# Binding a helical face of a histidine kinase domain

A binder for this site had to cover small and aromatic side chains on neighbouring helices while accommodating the lysines and arginines around them. Those basic residues are awkward partners, since their long stems offer nonpolar surface but their charged tips need water or a polar group. The target was a signal transduction histidine kinase dimerisation/phosphoacceptor domain-containing protein from Chloroflexota.

Target sequence: MTDKLMRCATHILDSASNLLHNADDAILTPPQLKSICALHDVAERLMQECEQLQADPLPDAILRVEHRLRNTLTSLRGYSKFLASERMGPLSREQHLDLLRIEDGITDFIIALDKEMVKAAPGATAVA

Starting design, an 89-residue minibinder: VAEQMFELFHRFMKKITQIANDRENSLDFEEAPSDEDAIRFDVIVTDPDGRTTTLDVEIAPDPAAGPGAARLRVVDDDGNELPTELFTN

Backbone model:
Amino acid sequence: MTDKLMRCATHILDSASNLLHNADDAILTPPQLKSICALHDVAERLMQECEQLQADPLPDAILRVEHRLRNTLTSLRGYSKFLASERMGPLSREQHLDLLRIEDGITDFIIALDKEMVKAAPGATAVA
Amino acid sequence: VAEQMFELFHRFMKKITQIANDRENSLDFEEAPSDEDAIRFDVIVTDPDGRTTTLDVEIAPDPAAGPGAARLRVVDDDGNELPTELFTN
Repeated sequence: MTDKLMRCATHILDSASNLLHNADDAILTPPQLKSICALHDVAERLMQECEQLQADPLPDAILRVEHRLRNTLTSLRGYSKFLASERMGPLSREQHLDLLRIEDGITDFIIALDKEMVKAAPGATAVA
Repeated sequence: VAEQMFELFHRFMKKITQIANDRENSLDFEEAPSDEDAIRFDVIVTDPDGRTTTLDVEIAPDPAAGPGAARLRVVDDDGNELPTELFTN
């Protein structure tokens, strides 16, 4: 299993949830709120993809979904960068910290995904 | 205008991700220098064979189209402007 992937996805989702909850304490513009909600939705999608991968009985499941996982991470980064640009209005220090935690989580996820891809590589299993 | 710029970004992100997933392409983002009012970024699309295509994306205010209006412009490696309806519908 990809327990590390699930833990990274959980960290990302927790950070996105904090970003959304901190929005309740501040006056946000409508596009800021929509963007935070979109970021949170993508973090939930990442979690769902990890859960689907965990439930897949086939030994090469990660090879088939790698691109989807990477694209979900790229989408997370895109929304995070758009928010951090403050084009939709200023963010609090706490909200910027949550965005940094999301970026760190994306990096950690990619590292874990790369390790899983090495383990799943066809050349690594050809001996059997 | 911020509302429309976000809506264009949101629709673009959803659509490009859907297309990439359907084709098993990998996406990457690189921010690009832009005018103060605009947002520019490159989307690097890598196919399963490792071949890359770069899309130059700009989202900017478009006051000629009405108050609060914005526009999306996508240009490929060859300098061809792609129809924005591919990404907004």

Every structure and binding outcome here was computed, and none was measured in an experiment.

At the start, the binder's first helix laid Phe6, Phe9 and Met13 across a target surface that included Ser75, Gly78, Tyr79 and Phe82. Its first strand ran past the target's Asn71, Thr74 and Arg77, while a loop and the second strand reached the target's Arg87. In each trial, a script made swaps in the working design, meaning the best binder so far, and the variant was compared with it.

## The first helix and the neighbouring strand

Trial 1 combined E3W, F6M, N21D and L27I, and predicted binding was compromised. The binder's Phe6 had lain against the target's Lys34, Ser35, Tyr79, Phe82 and Met88. Methionine reached the target's Pro31 but let go of Ser35 and Tyr79, suggesting that a flexible chain filled this space less well than a ring. The binder's Trp3 added packing on the target's Pro30, while positions 21 and 27 kept their partners. The swaps were not tested separately, and the working design stood.

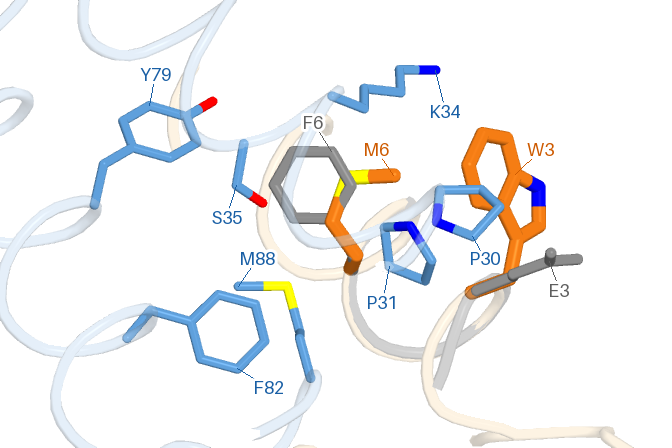
F6M and E3W near the target's Pro30, Pro31, Lys34, Ser35, Tyr79, Phe82 and Met88, with old side chains gray, new ones orange and target residues blue. Each close-up shows one of several predicted models, with close polar atoms joined by dashes; the discussion ignores those that don't recur across predictions.

When the binder took on E3R and D28E in trial 2, the result was a predicted loss of binding. Its Arg3 rested on the target's Pro31, as glutamate had. Its Asp28 had formed a salt bridge with the target's Arg77, whereas the longer Glu28 found no lasting partner. Keeping a charge thus did not guarantee keeping its interaction, although either swap could have caused the decline.

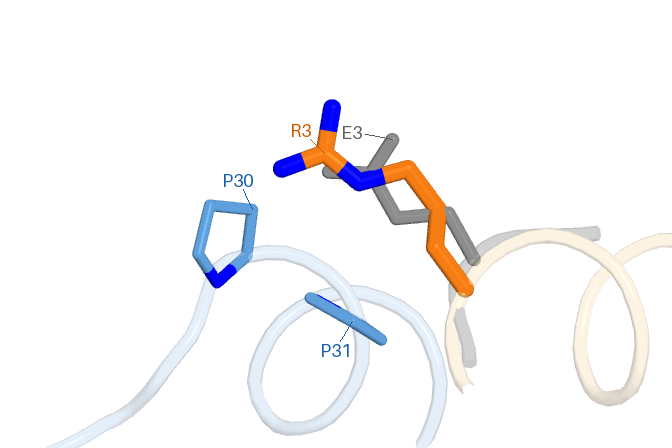
E3R beside the target's Pro30 and Pro31.

F6M and H10Y, applied in trial 3, yielded a binder predicted to be looser. This time the binder's Met6 kept the target's Ser35, Tyr79 and Phe82 but lost Lys34 and Met88. Tyrosine at binder position 10 replaced histidine's hydrogen bond to the target's Tyr79 with packing on that residue and the target's Ala38. The binder's Met13 packing and Asp28 salt bridge also disappeared. In both variants carrying it, methionine covered only part of the surface that Phe6 had spanned.

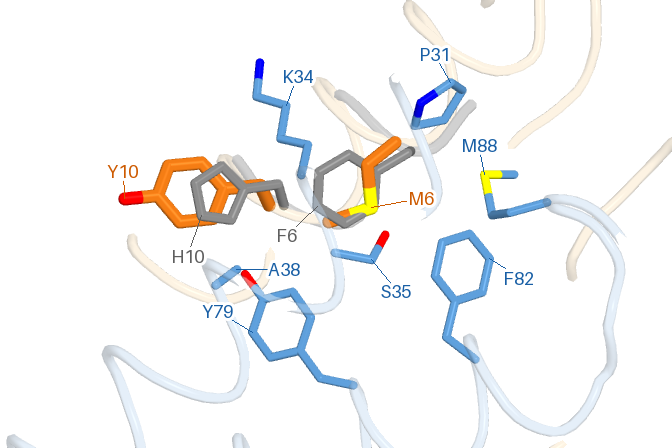
F6M and H10Y among the target's Lys34, Ser35, Ala38, Tyr79, Phe82 and Met88.

With T17V and D28R in trial 4, predicted binding improved. Binder position 17 had only brushed the target's Asn71 and Ser75, and valine did likewise while also grazing the target's Arg45. The binder's Arg28 gave up the salt bridge to the target's Arg77 and merely skimmed Thr74. Replacing threonine's hydroxyl with a methyl may have made that spot easier to shield from water, but the contacts did not explain the gain. The salt bridge was evidently dispensable here, and both swaps entered the working design.

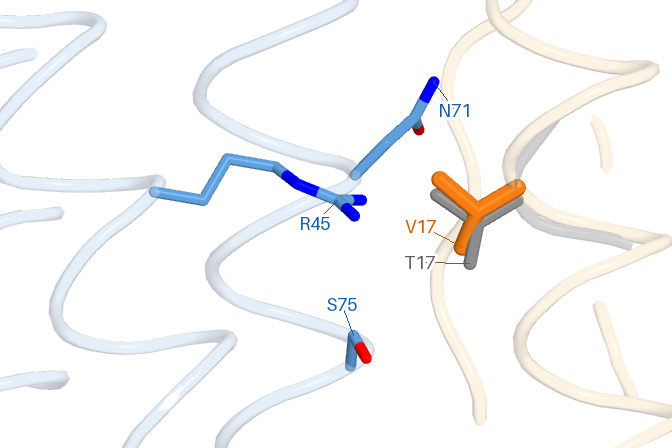
T17V near the target's Arg45, Asn71 and Ser75.

## The strand and the middle of the site

When the binder took on N25I, L27H, F29Y and E36I in trial 5, the result was a large predicted loss of binding. Binder positions 25, 27 and 36 retained their backbone hydrogen bonds, and His27 added a hydrogen bond to the target's Asn71. The binder's Tyr29 bonded to the backbone of the target's Arg77 and Gly78 but lost phenylalanine's packing on Lys81. Extra hydrogen bonds did not ensure a better design, perhaps because polar groups must shed water to form them. No single swap could be blamed.

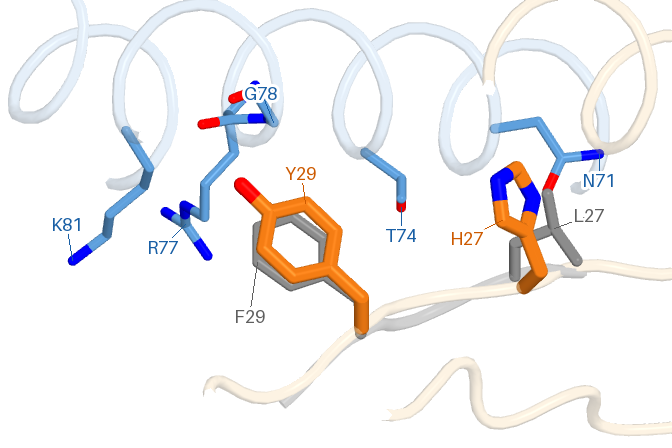
L27H and F29Y beside the target's Asn71, Thr74, Arg77, Gly78 and Lys81.

M13L and S26N, applied in trial 6, yielded a binder predicted to be about equivalent to the working design. The binder's Leu13 covered the target's Ser75 and Tyr79 just as methionine had, consistent with a position that accepted either nonpolar chain. Its Asn26 settled against the target's His67, which serine had only grazed. Neither swap was retained.

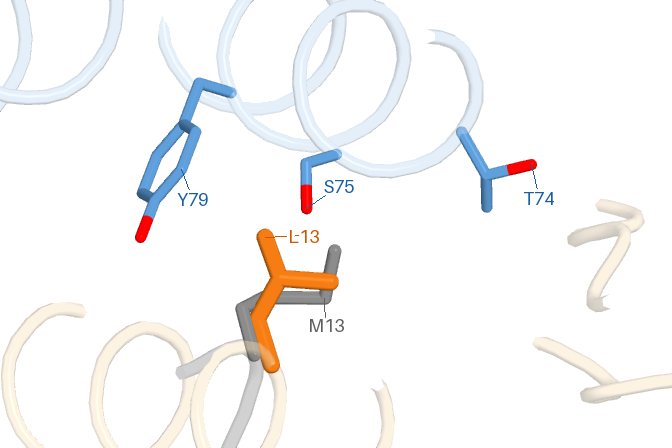
M13L near the target's Thr74, Ser75 and Tyr79.

With F9I and E24T in trial 7, predicted binding was compromised. The binder's Phe9 had covered the target's Gly78, Tyr79 and Phe82, but isoleucine reached only Phe82. Glycine has no side chain, so it leaves room on a helix that a broad ring can fill and a shorter, branched residue may not. The binder's Thr24 still lay against the target's His67, making position 9 the likelier cause.

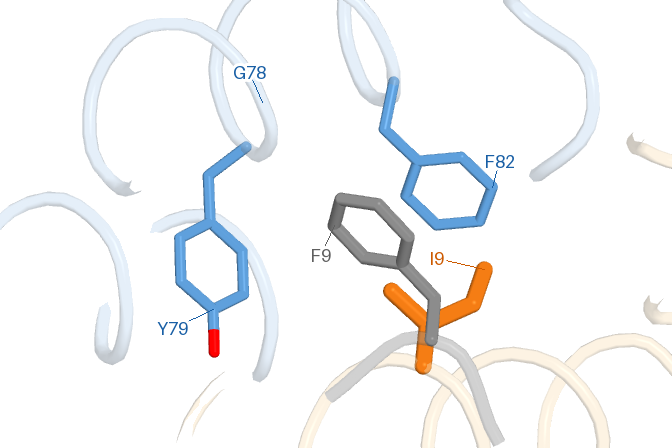
F9I against the target's Gly78, Tyr79 and Phe82.

When the binder took on F29Y and E36P in trial 8, the result was a predicted improvement in binding. Its Tyr29 left the target's Thr74 but stayed against Arg77, Gly78 and Lys81, the last of which it had lost in trial 5. A ring with a polar tip plausibly suited those charged surroundings. The binder's Pro36 may have stiffened its loop, although it only brushed the target's Arg87, where glutamate had made a backbone hydrogen bond. Both swaps were carried forward, with the credit unresolved.

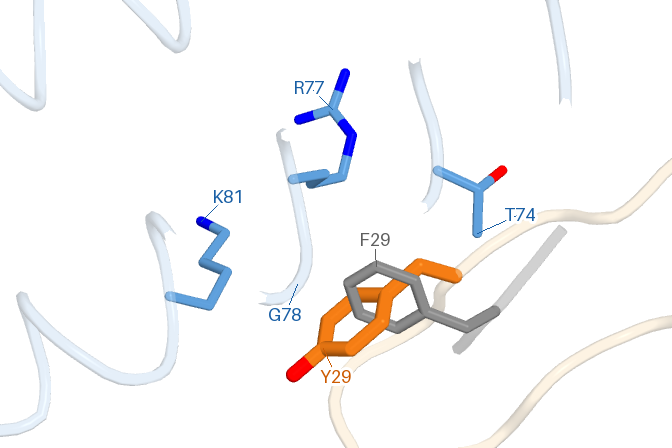
F29Y near the target's Thr74, Arg77, Gly78 and Lys81.

## The rim and the aromatic patch

E24G and I39V, applied in trial 9, left predicted binding essentially unchanged. The binder's Gly24 gave up most of glutamate's contact with the target's His67, while its Asn21 gained a backbone hydrogen bond to that histidine. Its Val39, one carbon smaller than isoleucine, still met the target's Phe82 and Arg87. Both positions seemed to tolerate trimming, but the swaps were not kept.

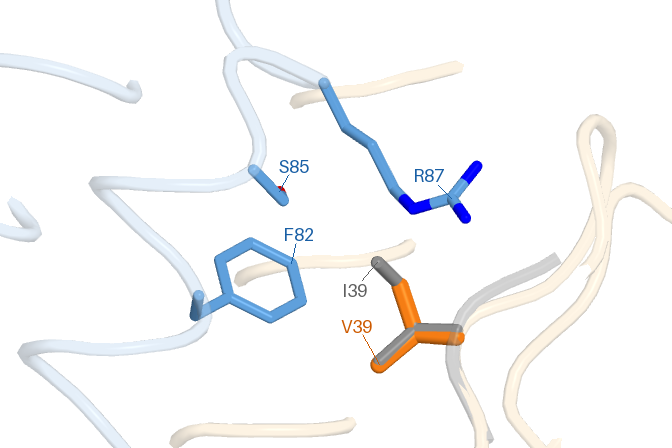
I39V beside the target's Phe82, Ser85 and Arg87.

With E31M and D37E in trial 10, binding was predicted to suffer. The binder's Glu31 had both packed against the target's Lys81 and paired with its charge, whereas methionine offered packing alone. Binder position 37 remained in glancing contact with the target's Arg87. The lost salt bridge was therefore the more plausible explanation.

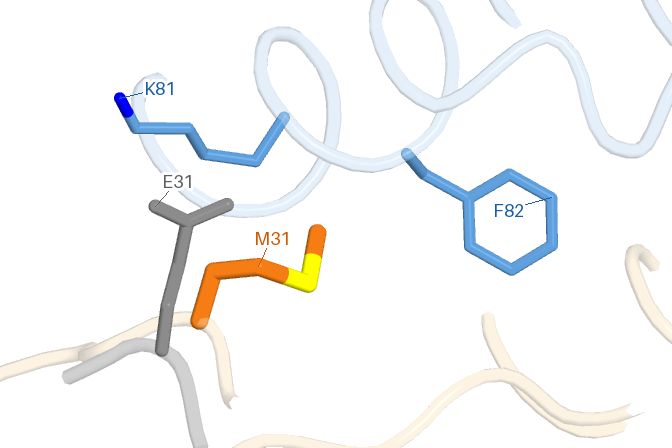
E31M near the target's Lys81 and Phe82.

When the binder took on F9V and M13K in trial 11, predicted binding fell sharply. The complex could not be modelled reliably, so new contacts were unknown. The swaps removed the binder's ring from the target's Gly78, Tyr79 and Phe82, and put a charge where methionine had covered the target's Ser75 and Tyr79. Together with trials 6 and 7, this suggested a need for bulk at position 9 and nonpolar character at 13.

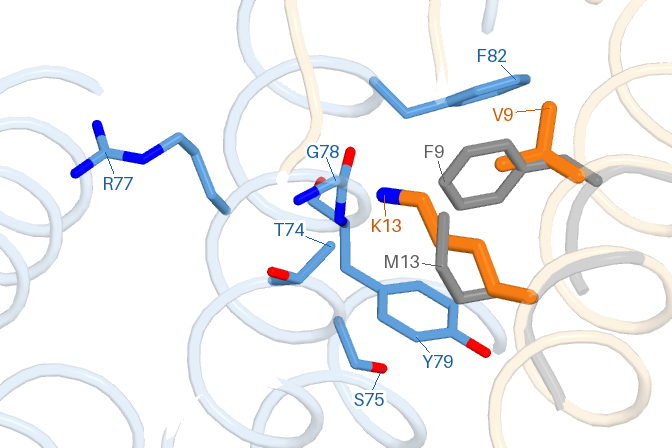
M13K and F9V laid onto the earlier design's pose, near the target's Ser75, Gly78, Tyr79 and Phe82.

M5Q and Y29F, applied in trial 12, yielded a binder predicted to be looser. Binder position 5 only grazed the target's Phe82, before and after. Without its hydroxyl, the binder's ring at 29 lay on the target's Thr74 and Gly78 and left Arg77 and Lys81. The binder's Leu27 also lost packing on the target's Thr74, and its Glu31 on Lys81. This supported a role for tyrosine in seating the strand, though M5Q could have contributed.

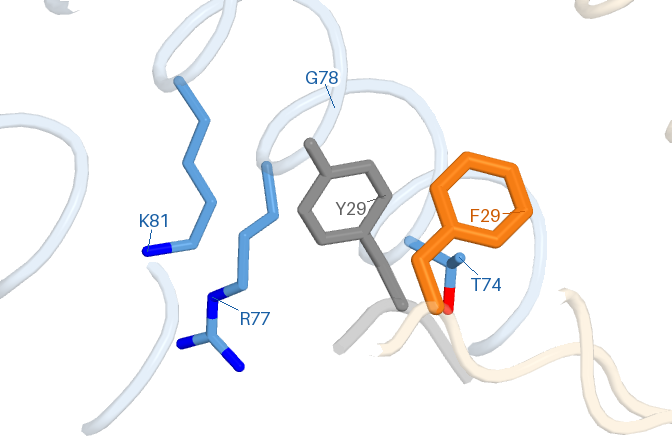
Y29F beside the target's Thr74, Arg77, Gly78 and Lys81.

## Polar contacts along the strands and loops

With H10K, E24L, L27T and E31R in trial 13, predicted binding was severely compromised. No dependable binding arrangement emerged. Previously, the binder's His10 had bonded to the target's Tyr79, its Glu24 had touched His67, and its Leu27 had covered Asn71 and Thr74. Threonine offered less nonpolar surface, and arginine replaced the acidic partner of the target's Lys81 with a like charge. Any of these changes might have mattered.

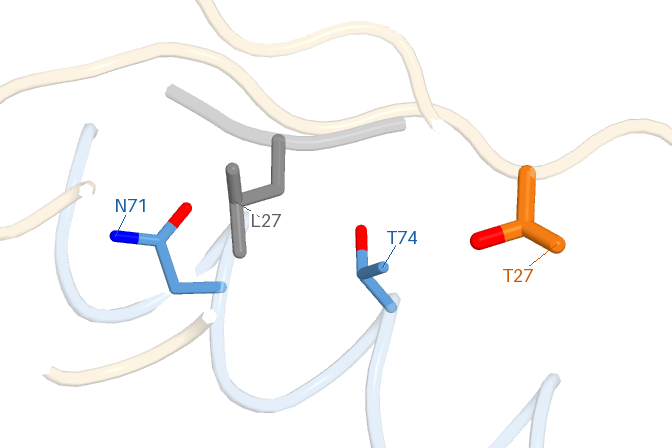
L27T laid onto the earlier design's pose, beside the target's Asn71 and Thr74.

When the binder took on R11K, E31D, I39V and D49E in trial 14, the result was a predicted improvement in binding. Its shorter Asp31 kept the salt bridge to the target's Lys81 without the packing, and its Val39 still met the target's Phe82 and Arg87. Binder positions 11 and 49 had no persistent target contact in either form. Aspartate's lower flexibility might have made the charge pair cheaper to form, but the contacts gave no clear reason for the gain. All four swaps joined the working design.

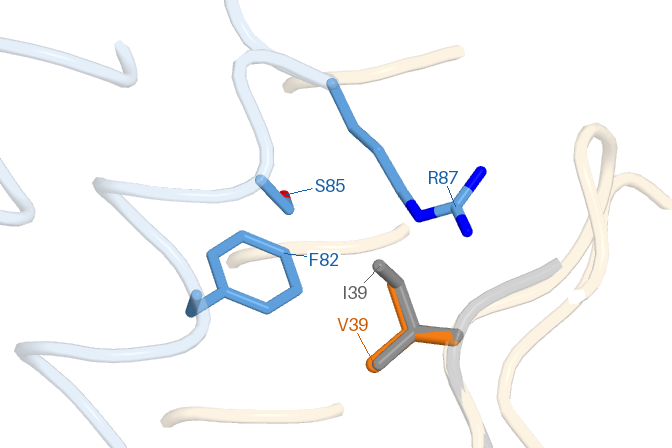
I39V near the target's Phe82, Ser85 and Arg87.

E24D, Y29R, D35E and V39L, applied in trial 15, yielded a binder predicted to be much looser. Its placement was too uncertain to read contacts from. Y29R exchanged the ring lying on the target's Arg77, Gly78 and Lys81 for a positive charge, which could have been repelled. The milder swaps altered binder residues that had touched the target's His67 (position 24), bonded through the backbone to Arg87 (35), and packed on Phe82 and Arg87 (39), so they could not be cleared.

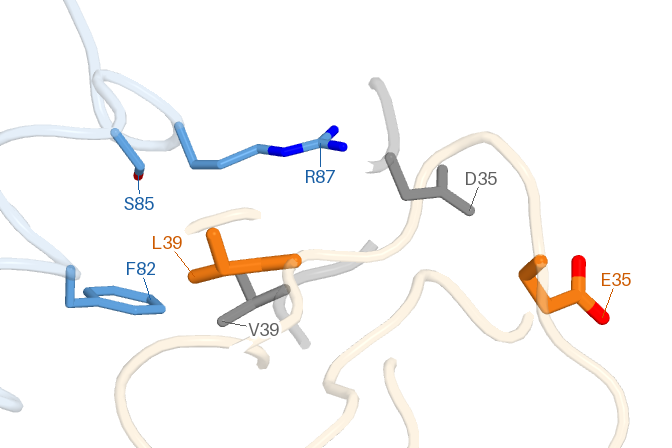
V39L and D35E near the target's Phe82, Ser85 and Arg87.

With R28D, Y29F, D31E and V39I in trial 16, binding was predicted to be far weaker. All four restored starting residues. The binder's Asp28 only skimmed the target's Thr74 and did not recover its salt bridge to Arg77. Its Phe29 again shifted to the target's Thr74 and Gly78, its Glu31 lost the salt bridge to Lys81, and its Ile39 kept valine's partners. The binder's Val17 also lost packing on the target's Asn71, and its Asp35 a backbone hydrogen bond to Arg87. The strand's residues appeared to depend on one another for their placement.

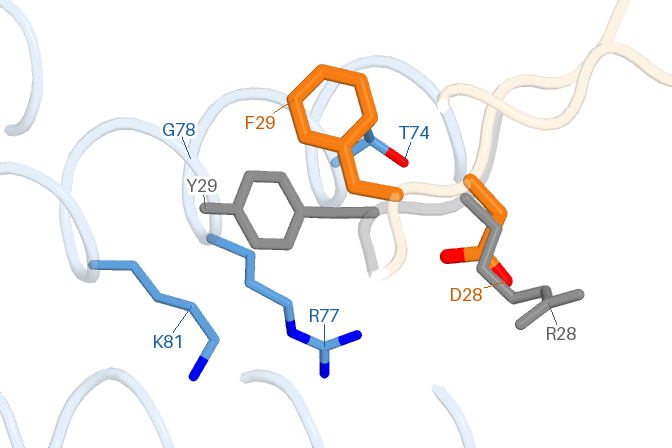
Y29F and R28D beside the target's Thr74, Arg77, Gly78 and Lys81.

## The interface as a whole

The best design came from trial 14 and carried R11K, T17V, D28R, F29Y, E31D, E36P, I39V and D49E. It was predicted to bind far better than the start, with a confidently modelled interface.

Final design: VAEQMFELFHKFMKKIVQIANDRENSLRYEDAPSDPDAVRFDVIVTDPEGRTTTLDVEIAPDPAAGPGAARLRVVDDDGNELPTELFTN

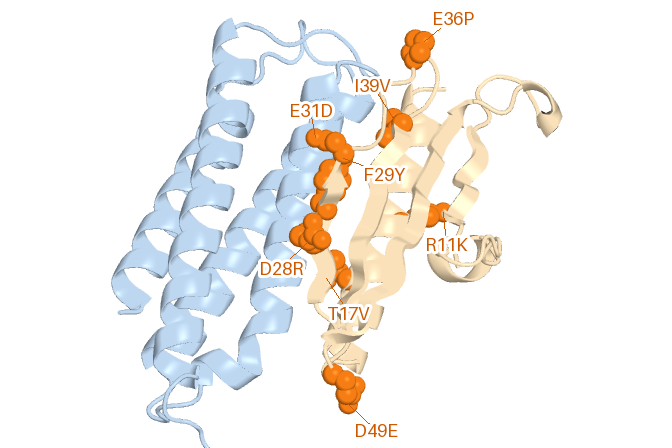
The whole final complex, with the target pale blue, the binder pale orange and side chains that differ from the start as orange spheres.

On the binder's helix, the predictions favored phenylalanines at 6 and 9 over the target's Tyr79 and Phe82, with methionine or leucine at 13. The best design also kept His10 bonded to the target's Tyr79 and placed Val17 against Asn71.

Along the strands, they favored binder Leu27 over the target's Asn71 and Thr74, tyrosine at 29 against Arg77, Gly78 and Lys81, an acid at 31 paired with Lys81, and valine or isoleucine at 39 against Phe82 and Arg87. Backbone hydrogen bonds secured the edges, from binder positions 25 and 27 to the target's Asn71, and from 35, 36 and 38 to its Arg87. An acid at binder position 28 was unnecessary.

Because every trial combined swaps, the warnings remained inferences. The predictions disfavored replacing the binder's helix phenylalanines with aliphatic chains, removing the hydroxyl from Tyr29, losing the acid at 31, and placing positive charge at 13, 29 or 31.